# A Nanobody Against a DUF6597 Domain-Containing Transcription Factor

A tryptophan near the end of the target chain marked the binding site on this bacterial DUF6597 domain-containing transcription factor. It belonged to a hydrophobic surface bordered by arginines and an aspartate. All structures and outcomes described here were computed, and none was tested experimentally.

Target sequence: MIRDNRVKVRFFAPPADLAPCISVLYRMEIDLPEGEVMTDYLHPEWCNLRFFARNLPRAEVADGTTIHGKRFLAAGPSSYPTRFQIGATRMWGLGLLPLGWARFIGVPAADFANTAADGEAEAAFAPFAPWCD

Starting nanobody: QVQLVESGGGLVQAGGSLRLSCAASGSISSFFLTGWYRQAPGKQRELVATILMSRNTFYADSVKGRFTISRDNAKNTVYLQMNSLKPEDTAVYYCRHYQFRGGELYDYWGQGTQVTVSS

Modelled complex:
């Protein structure tokens, strides 16, 4: 729930030249006591890349598969929300439209449908790894 | 803070070529988008060409086939090779670097370099 008073969200307009490629740019600040976590659901998008500063999340995708402890999570097209268990952190994210996937990622989007990958481990997302810092 | 310095502009006859350079004071490897824009007198600034961090390129229709954008991350420099120049290409050319990292937007512009194409 992005309306929680402990969660602050800011959206950024992409540059006009990237509007056909980018659906959303955002930053989320999660303010929780240390050691505490919250469960939240992030809305399905055609594609999204998410980056976490600390207290790295546990994420569960549509088939129940989980990914844990990654600072860069990359997801292709999804019909389902991803369920996150997340502590106090800053998260920032990028939603890609189909044209954006083709231009920035370039591999078949179906290979990443309804799942999440470690963006630092997959070659397809290597250009975005510096965004973690 | 990154600073951008364009160079390579000047006066050239129609049909000629120029190569513009945009040197950055810091690393450009993480920049999401780099582009060249131009502004002719009395007109609004317009996109000419972009190159993404993935090295994919995009060109305005008016320059396709004549202009080529490239980037050299080791030299922190972006280039615009302009061939078959026309008088309507006359403008001040600006480079732009755009970055979204750590949840912050950084949008850097150079001071511009004049290109004048005589008939």

Numbering runs sequentially along each chain, without an antibody scheme. Initially, the binder's Phe32 and Phe100 met that tryptophan, Trp131, while its Arg96 and Glu104 formed salt bridges with target Asp17 and Arg27, respectively. Each trial was compared with the parent sequence, the best design up to that point.

## Trial 1: L33G, R96L, G103V

L33G in CDR1, with R96L and G103V in CDR3, scored far below the parent sequence. No reliable pose emerged. Binder Leu33 had touched target Leu18, Arg96 had paired with Asp17, and the Gly103 backbone had hydrogen-bonded to Arg27. Lost packing, lost charge or added bulk could each have contributed.

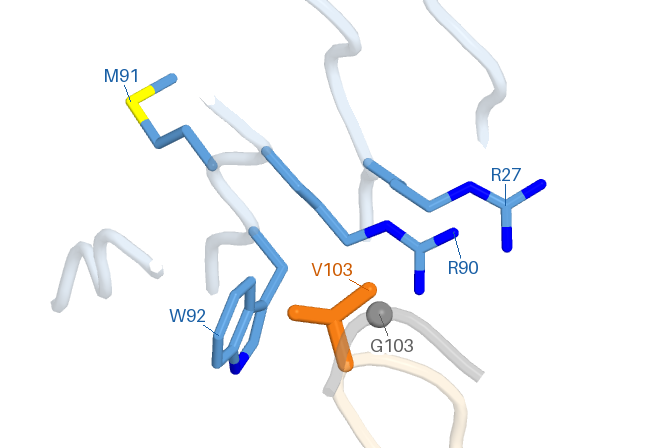
G103V, overlaid on the earlier pose, near target Arg27, Arg90 and Trp92 (old side chains gray, new orange, target blue). Dashes in these pictures mark polar contacts in a single prediction; only those that persist from model to model count as bonds in the text.

## Trial 2: Y98E

Y98E in CDR3 was predicted to be damaging. Glutamate still lay against target Pro15, but binder Tyr37 lost its hydrogen bond to Asp17. A carboxylate probably made a poorer partner for proline than an aromatic face did.

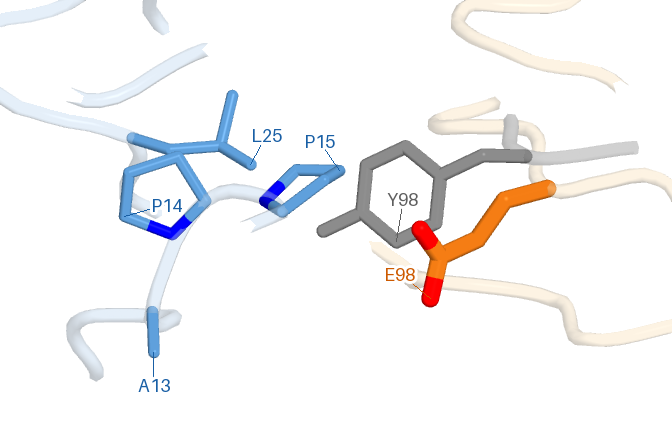
Y98E beside target Ala13, Pro14 and Pro15.

## Trial 3: F58I

F58I in CDR2 scored above the parent sequence and was carried forward. Isoleucine, like phenylalanine, rested on target Arg103. Binder Asn56 gained a hydrogen bond to that arginine's backbone, Met53 reached Phe104, and Leu33 reached Pro15. The benefit may have come from this resettling of neighbors.

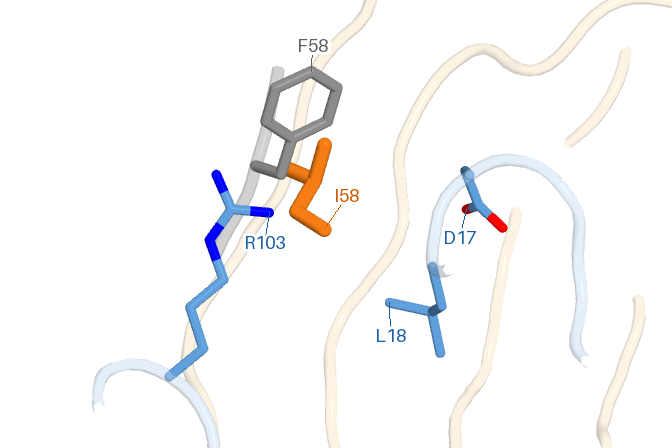
F58I with target Arg103, Asp17 and Leu18.

## Trial 4: F32Y, E104R, L105I

Together, F32Y in CDR1 and E104R and L105I in CDR3 were predicted to destabilize the complex. Binder Phe32 had nestled among target Leu18, Ile22, Leu94, Phe104 and Trp131. Tyrosine touched only Phe128 and Trp131, perhaps because its hydroxyl resisted burial. Binder Arg104 gave up the salt bridge to Arg27 and approached the like-charged Arg90, while Ile105 kept contact with Phe12.

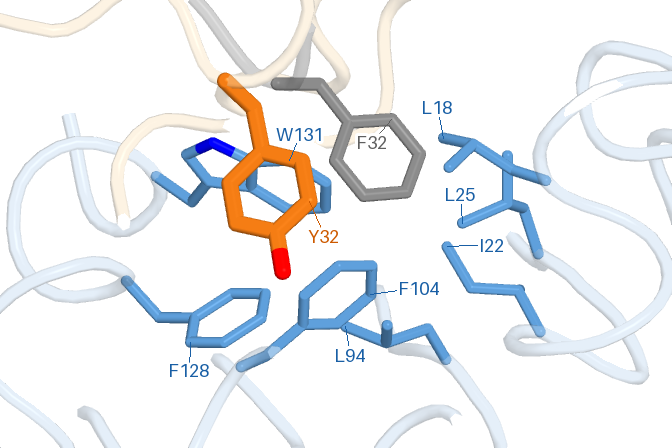
F32Y among target Leu18, Ile22, Phe104, Phe128 and Trp131.

## Trial 5: L52Y, Y98V, G103D

L52Y in CDR2, combined with Y98V and G103D, scored far below the parent sequence. Binder Tyr52 added a hydrogen bond to target Arg103, and Asp103 formed a salt bridge with Arg27. However, Val98 left Pro15 and only grazed Leu18, and binder Phe100 lost Phe12. The new polar bonds apparently could not repay the lost packing.

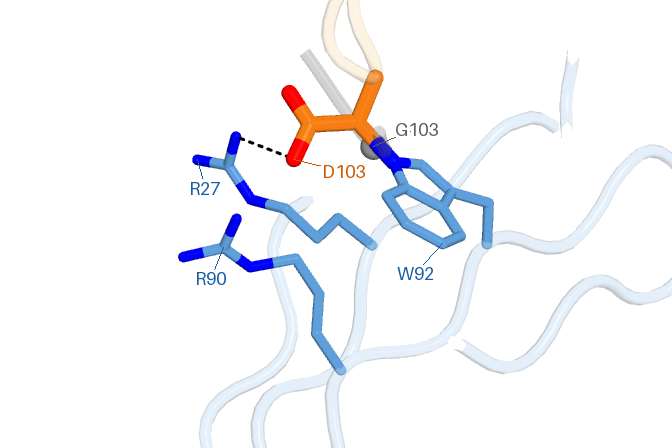
G103D near target Arg27, Arg90 and Trp92.

## Trial 6: L33P, R101K, E104K

A large destabilization was predicted for L33P with the CDR3 substitutions R101K and E104K. The model could not place this variant with confidence. Proline may have distorted the binder where Leu33 had met target Pro15 and Leu18, and Lys104 reversed the charge that had paired with Arg27. Binder Arg101 had only brushed Asp133.

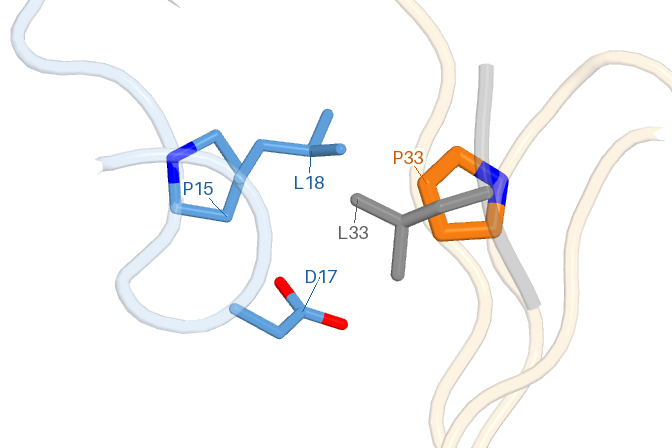
L33P beside target Pro15, Asp17 and Leu18.

## Trial 7: S54G, E104G, L105T

S54G in CDR2, with E104G and L105T, was predicted to be advantageous, and all three entered the parent sequence. Binder position 54 lost its hydrogen bond to the target Arg103 backbone, position 104 lost its salt bridge to Arg27, and Thr105 scarcely reached Phe12. Although binder Tyr98 gained Leu18, the contacts did not explain the improvement.

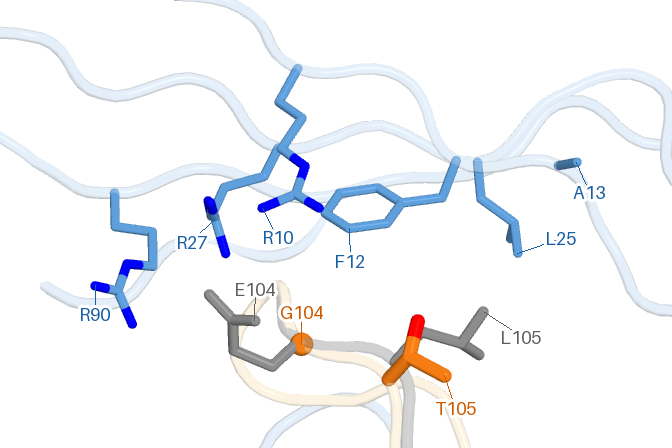
E104G and L105T near target Phe12, Arg27 and Arg90.

## Trial 8: L33Y, T57P, G103A

The combination of L33Y, T57P in CDR2 and G103A scored above the parent sequence and replaced it. Binder Tyr33 kept leucine's contacts with target Asp17 and Leu18, extended to Pro15, and hydrogen-bonded to Asp17 as Tyr37 let go. A ring bearing a hydroxyl plausibly suited this partly nonpolar, partly acidic patch.

Binder Pro57 made no lasting contact, Ala103 preserved the backbone bond to Arg27, and Arg55 engaged the backbone of target Arg103. No substitution could be credited alone.

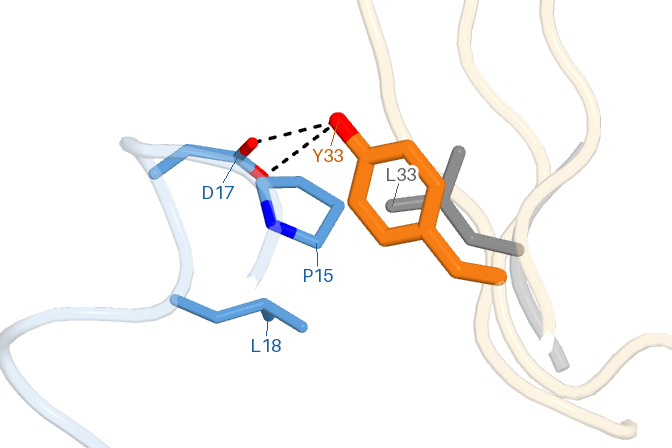
L33Y with target Pro15, Asp17 and Leu18.

## Trial 9: F100M

F100M in CDR3 was predicted to be strongly damaging. Methionine retained target Phe12, Leu25, Trp92 and Trp131 but lost Tyr26, while binder Arg55 and Tyr98 lost hydrogen bonds to the target backbone. This aromatic-rich pocket seemed to need a flat, rigid ring, beyond mere hydrophobicity.

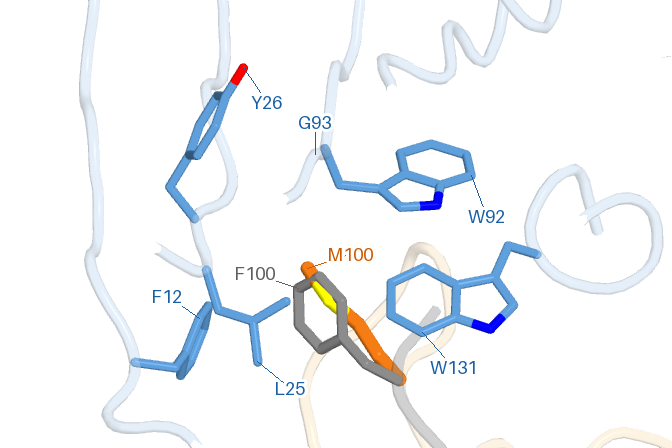
F100M among target Phe12, Leu25, Tyr26, Trp92 and Trp131.

## Trial 10: Y98V

On its own, Y98V scored far below the parent sequence. The binder's pose became uncertain. Its Tyr98 had covered target Pro14 and Pro15 and hydrogen-bonded to the Ala13 backbone. Valine, like glutamate earlier, lacked the broad ring that probably suited these prolines.

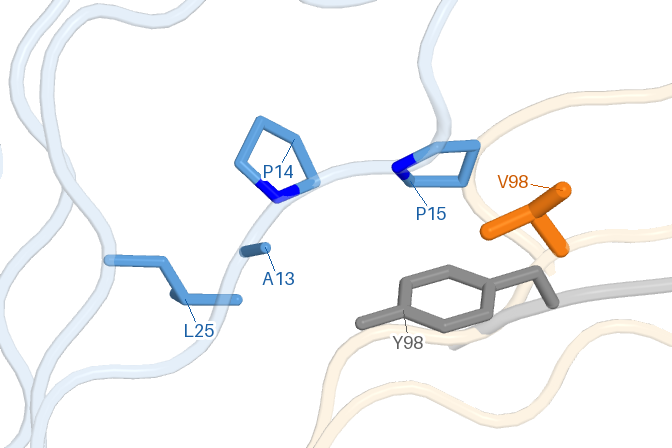
Y98V beside target Ala13, Pro14 and Pro15.

## Trial 11: T50M, F100D, G102Y

T50M in CDR2, with F100D and G102Y in CDR3, was predicted to destabilize the complex severely. No dependable pose was found. Binder Asp100 put a charge where phenylalanine had filled the hydrophobic pocket, and Tyr102 may have crowded a backbone that had bonded to target Arg27 and Arg90. Binder Thr50 had only skimmed Asp17.

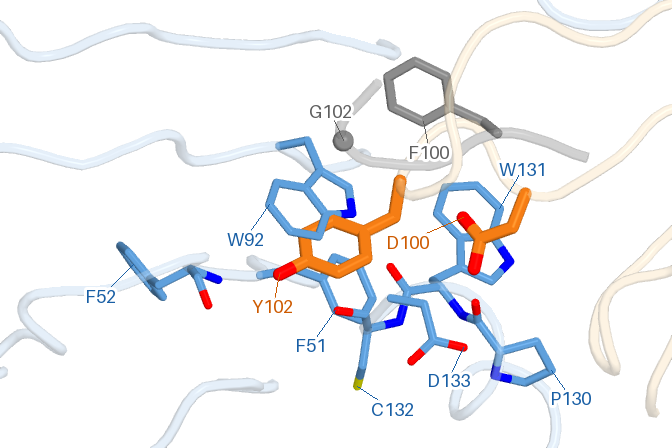
F100D and G102Y, overlaid on the earlier pose, with target Trp92, Pro130 and Trp131.

## Trial 12: S30G, N56F, A103G

S30G in CDR1, N56F in CDR2 and the reversion A103G together scored below the parent sequence. The pose shifted. Binder Phe56 found target Phe104, Pro127 and Phe128, and Phe31 found Leu18, Ile22 and Leu25. Meanwhile, binder Phe32 left Trp131, Gly103 lost the bond to Arg27, and Gly30 made little contact. New packing thus appeared to displace established interactions.

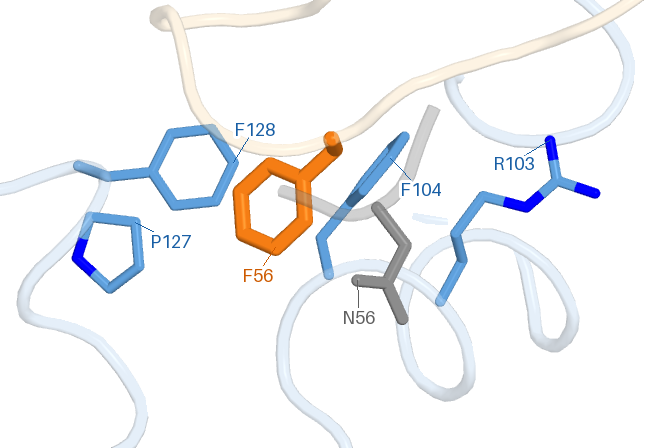
N56F near target Phe104, Pro127 and Phe128, with the old binder overlaid on the new pose.

## Trial 13: S30G

S30G alone was predicted to be highly damaging. Binder Ser30 had merely grazed target Pro130, and glycine likewise grazed Trp131, so direct contacts explained little. Elsewhere, binder Phe31 gained Ile22 and Phe128, while Arg55 lost Arg103 and Arg96 lost Pro15. Glycine may have loosened CDR1 and unsettled the wider interface.

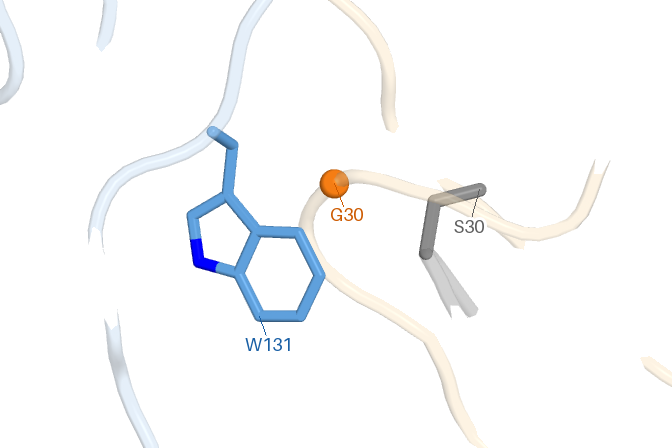
S30G near target Trp131, with the old binder overlaid on the new pose.

## Trial 14: Y33F, R96Q, G102S

Y33F, R96Q and G102S jointly scored far below the parent sequence. The binder had no trustworthy placement. Its Phe33 lacked the hydroxyl that had bonded to target Asp17, Gln96 replaced an arginine lying on Pro15, and Ser102 may have disturbed the backbone bonds to Arg27 and Arg90. These effects could not be separated.

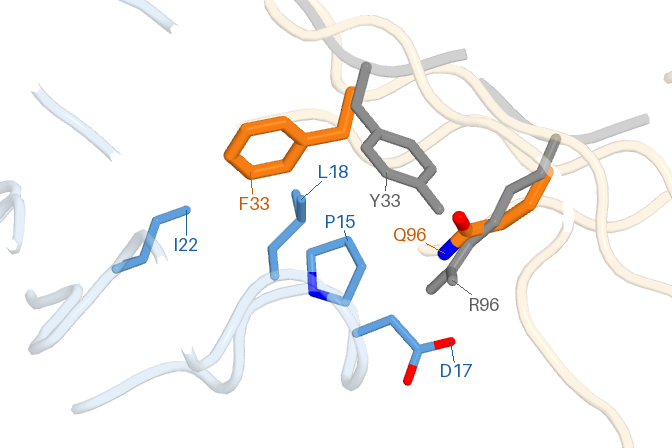
Y33F and R96Q near target Pro15, Asp17 and Leu18.

## Trial 15: I58Y

I58Y was predicted to be tolerated, scoring about level with the parent sequence, which was retained. Tyrosine made only glancing contact with target Arg103, and binder Arg55 also lost its hold there. The unchanged outcome suggested some latitude at this edge.

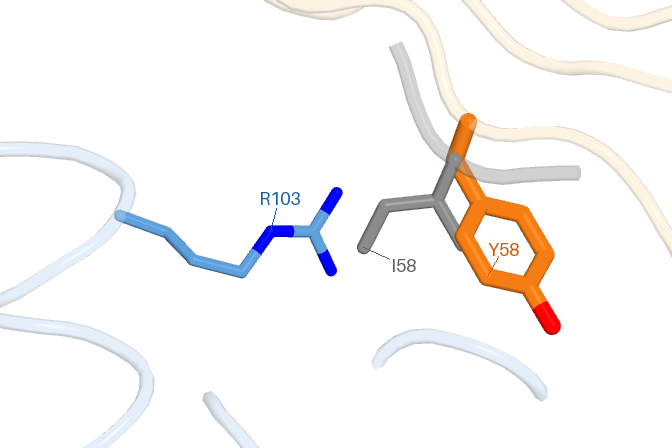
I58Y beside target Arg103.

## What the target wanted

The best design came from trial 8. It carried L33Y, S54G, T57P, F58I, G103A, E104G and L105T, had a confidently modelled interface, and scored far above the starting nanobody.

Final sequence: QVQLVESGGGLVQAGGSLRLSCAASGSISSFFYTGWYRQAPGKQRELVATILMGRNPIYADSVKGRFTISRDNAKNTVYLQMNSLKPEDTAVYYCRHYQFRGAGTYDYWGQGTQVTVSS

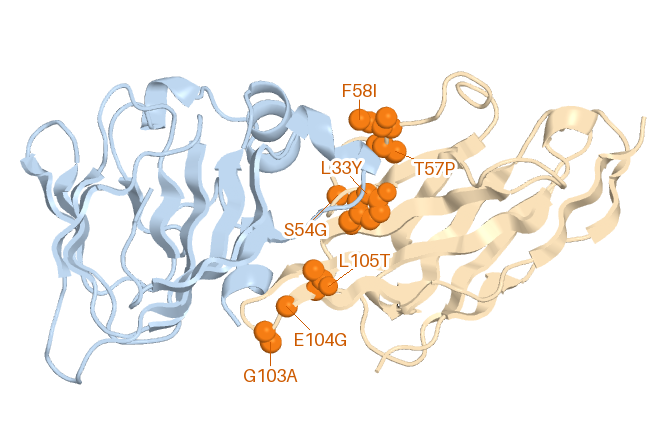
The final complex, with the target pale blue, the binder pale orange and the changed side chains as orange spheres.

The predictions favored aromatic anchors on the binder. Single substitutions supported Phe100 in the pocket lined by target Phe12, Trp92 and Trp131, and Tyr98 across Pro14 and Pro15. They also supported keeping binder Ser30, despite its slight contact.

Combined substitutions pointed, less certainly, to binder Phe32 against target Leu18 and Trp131, Tyr33 bonding to Asp17, and small residues at 102 and 103 presenting their backbone to Arg27 and Arg90. Binder position 58 accepted isoleucine or tyrosine, and the salt bridge from position 104 was dispensable.

The predictions disfavored removing the rings at binder positions 98 and 100, or placing glycine at 30. Positive charge at 104, facing the target's arginines, appeared only in lower-scoring combinations. Added contacts did not reliably improve a design when its aromatic anchors were disturbed.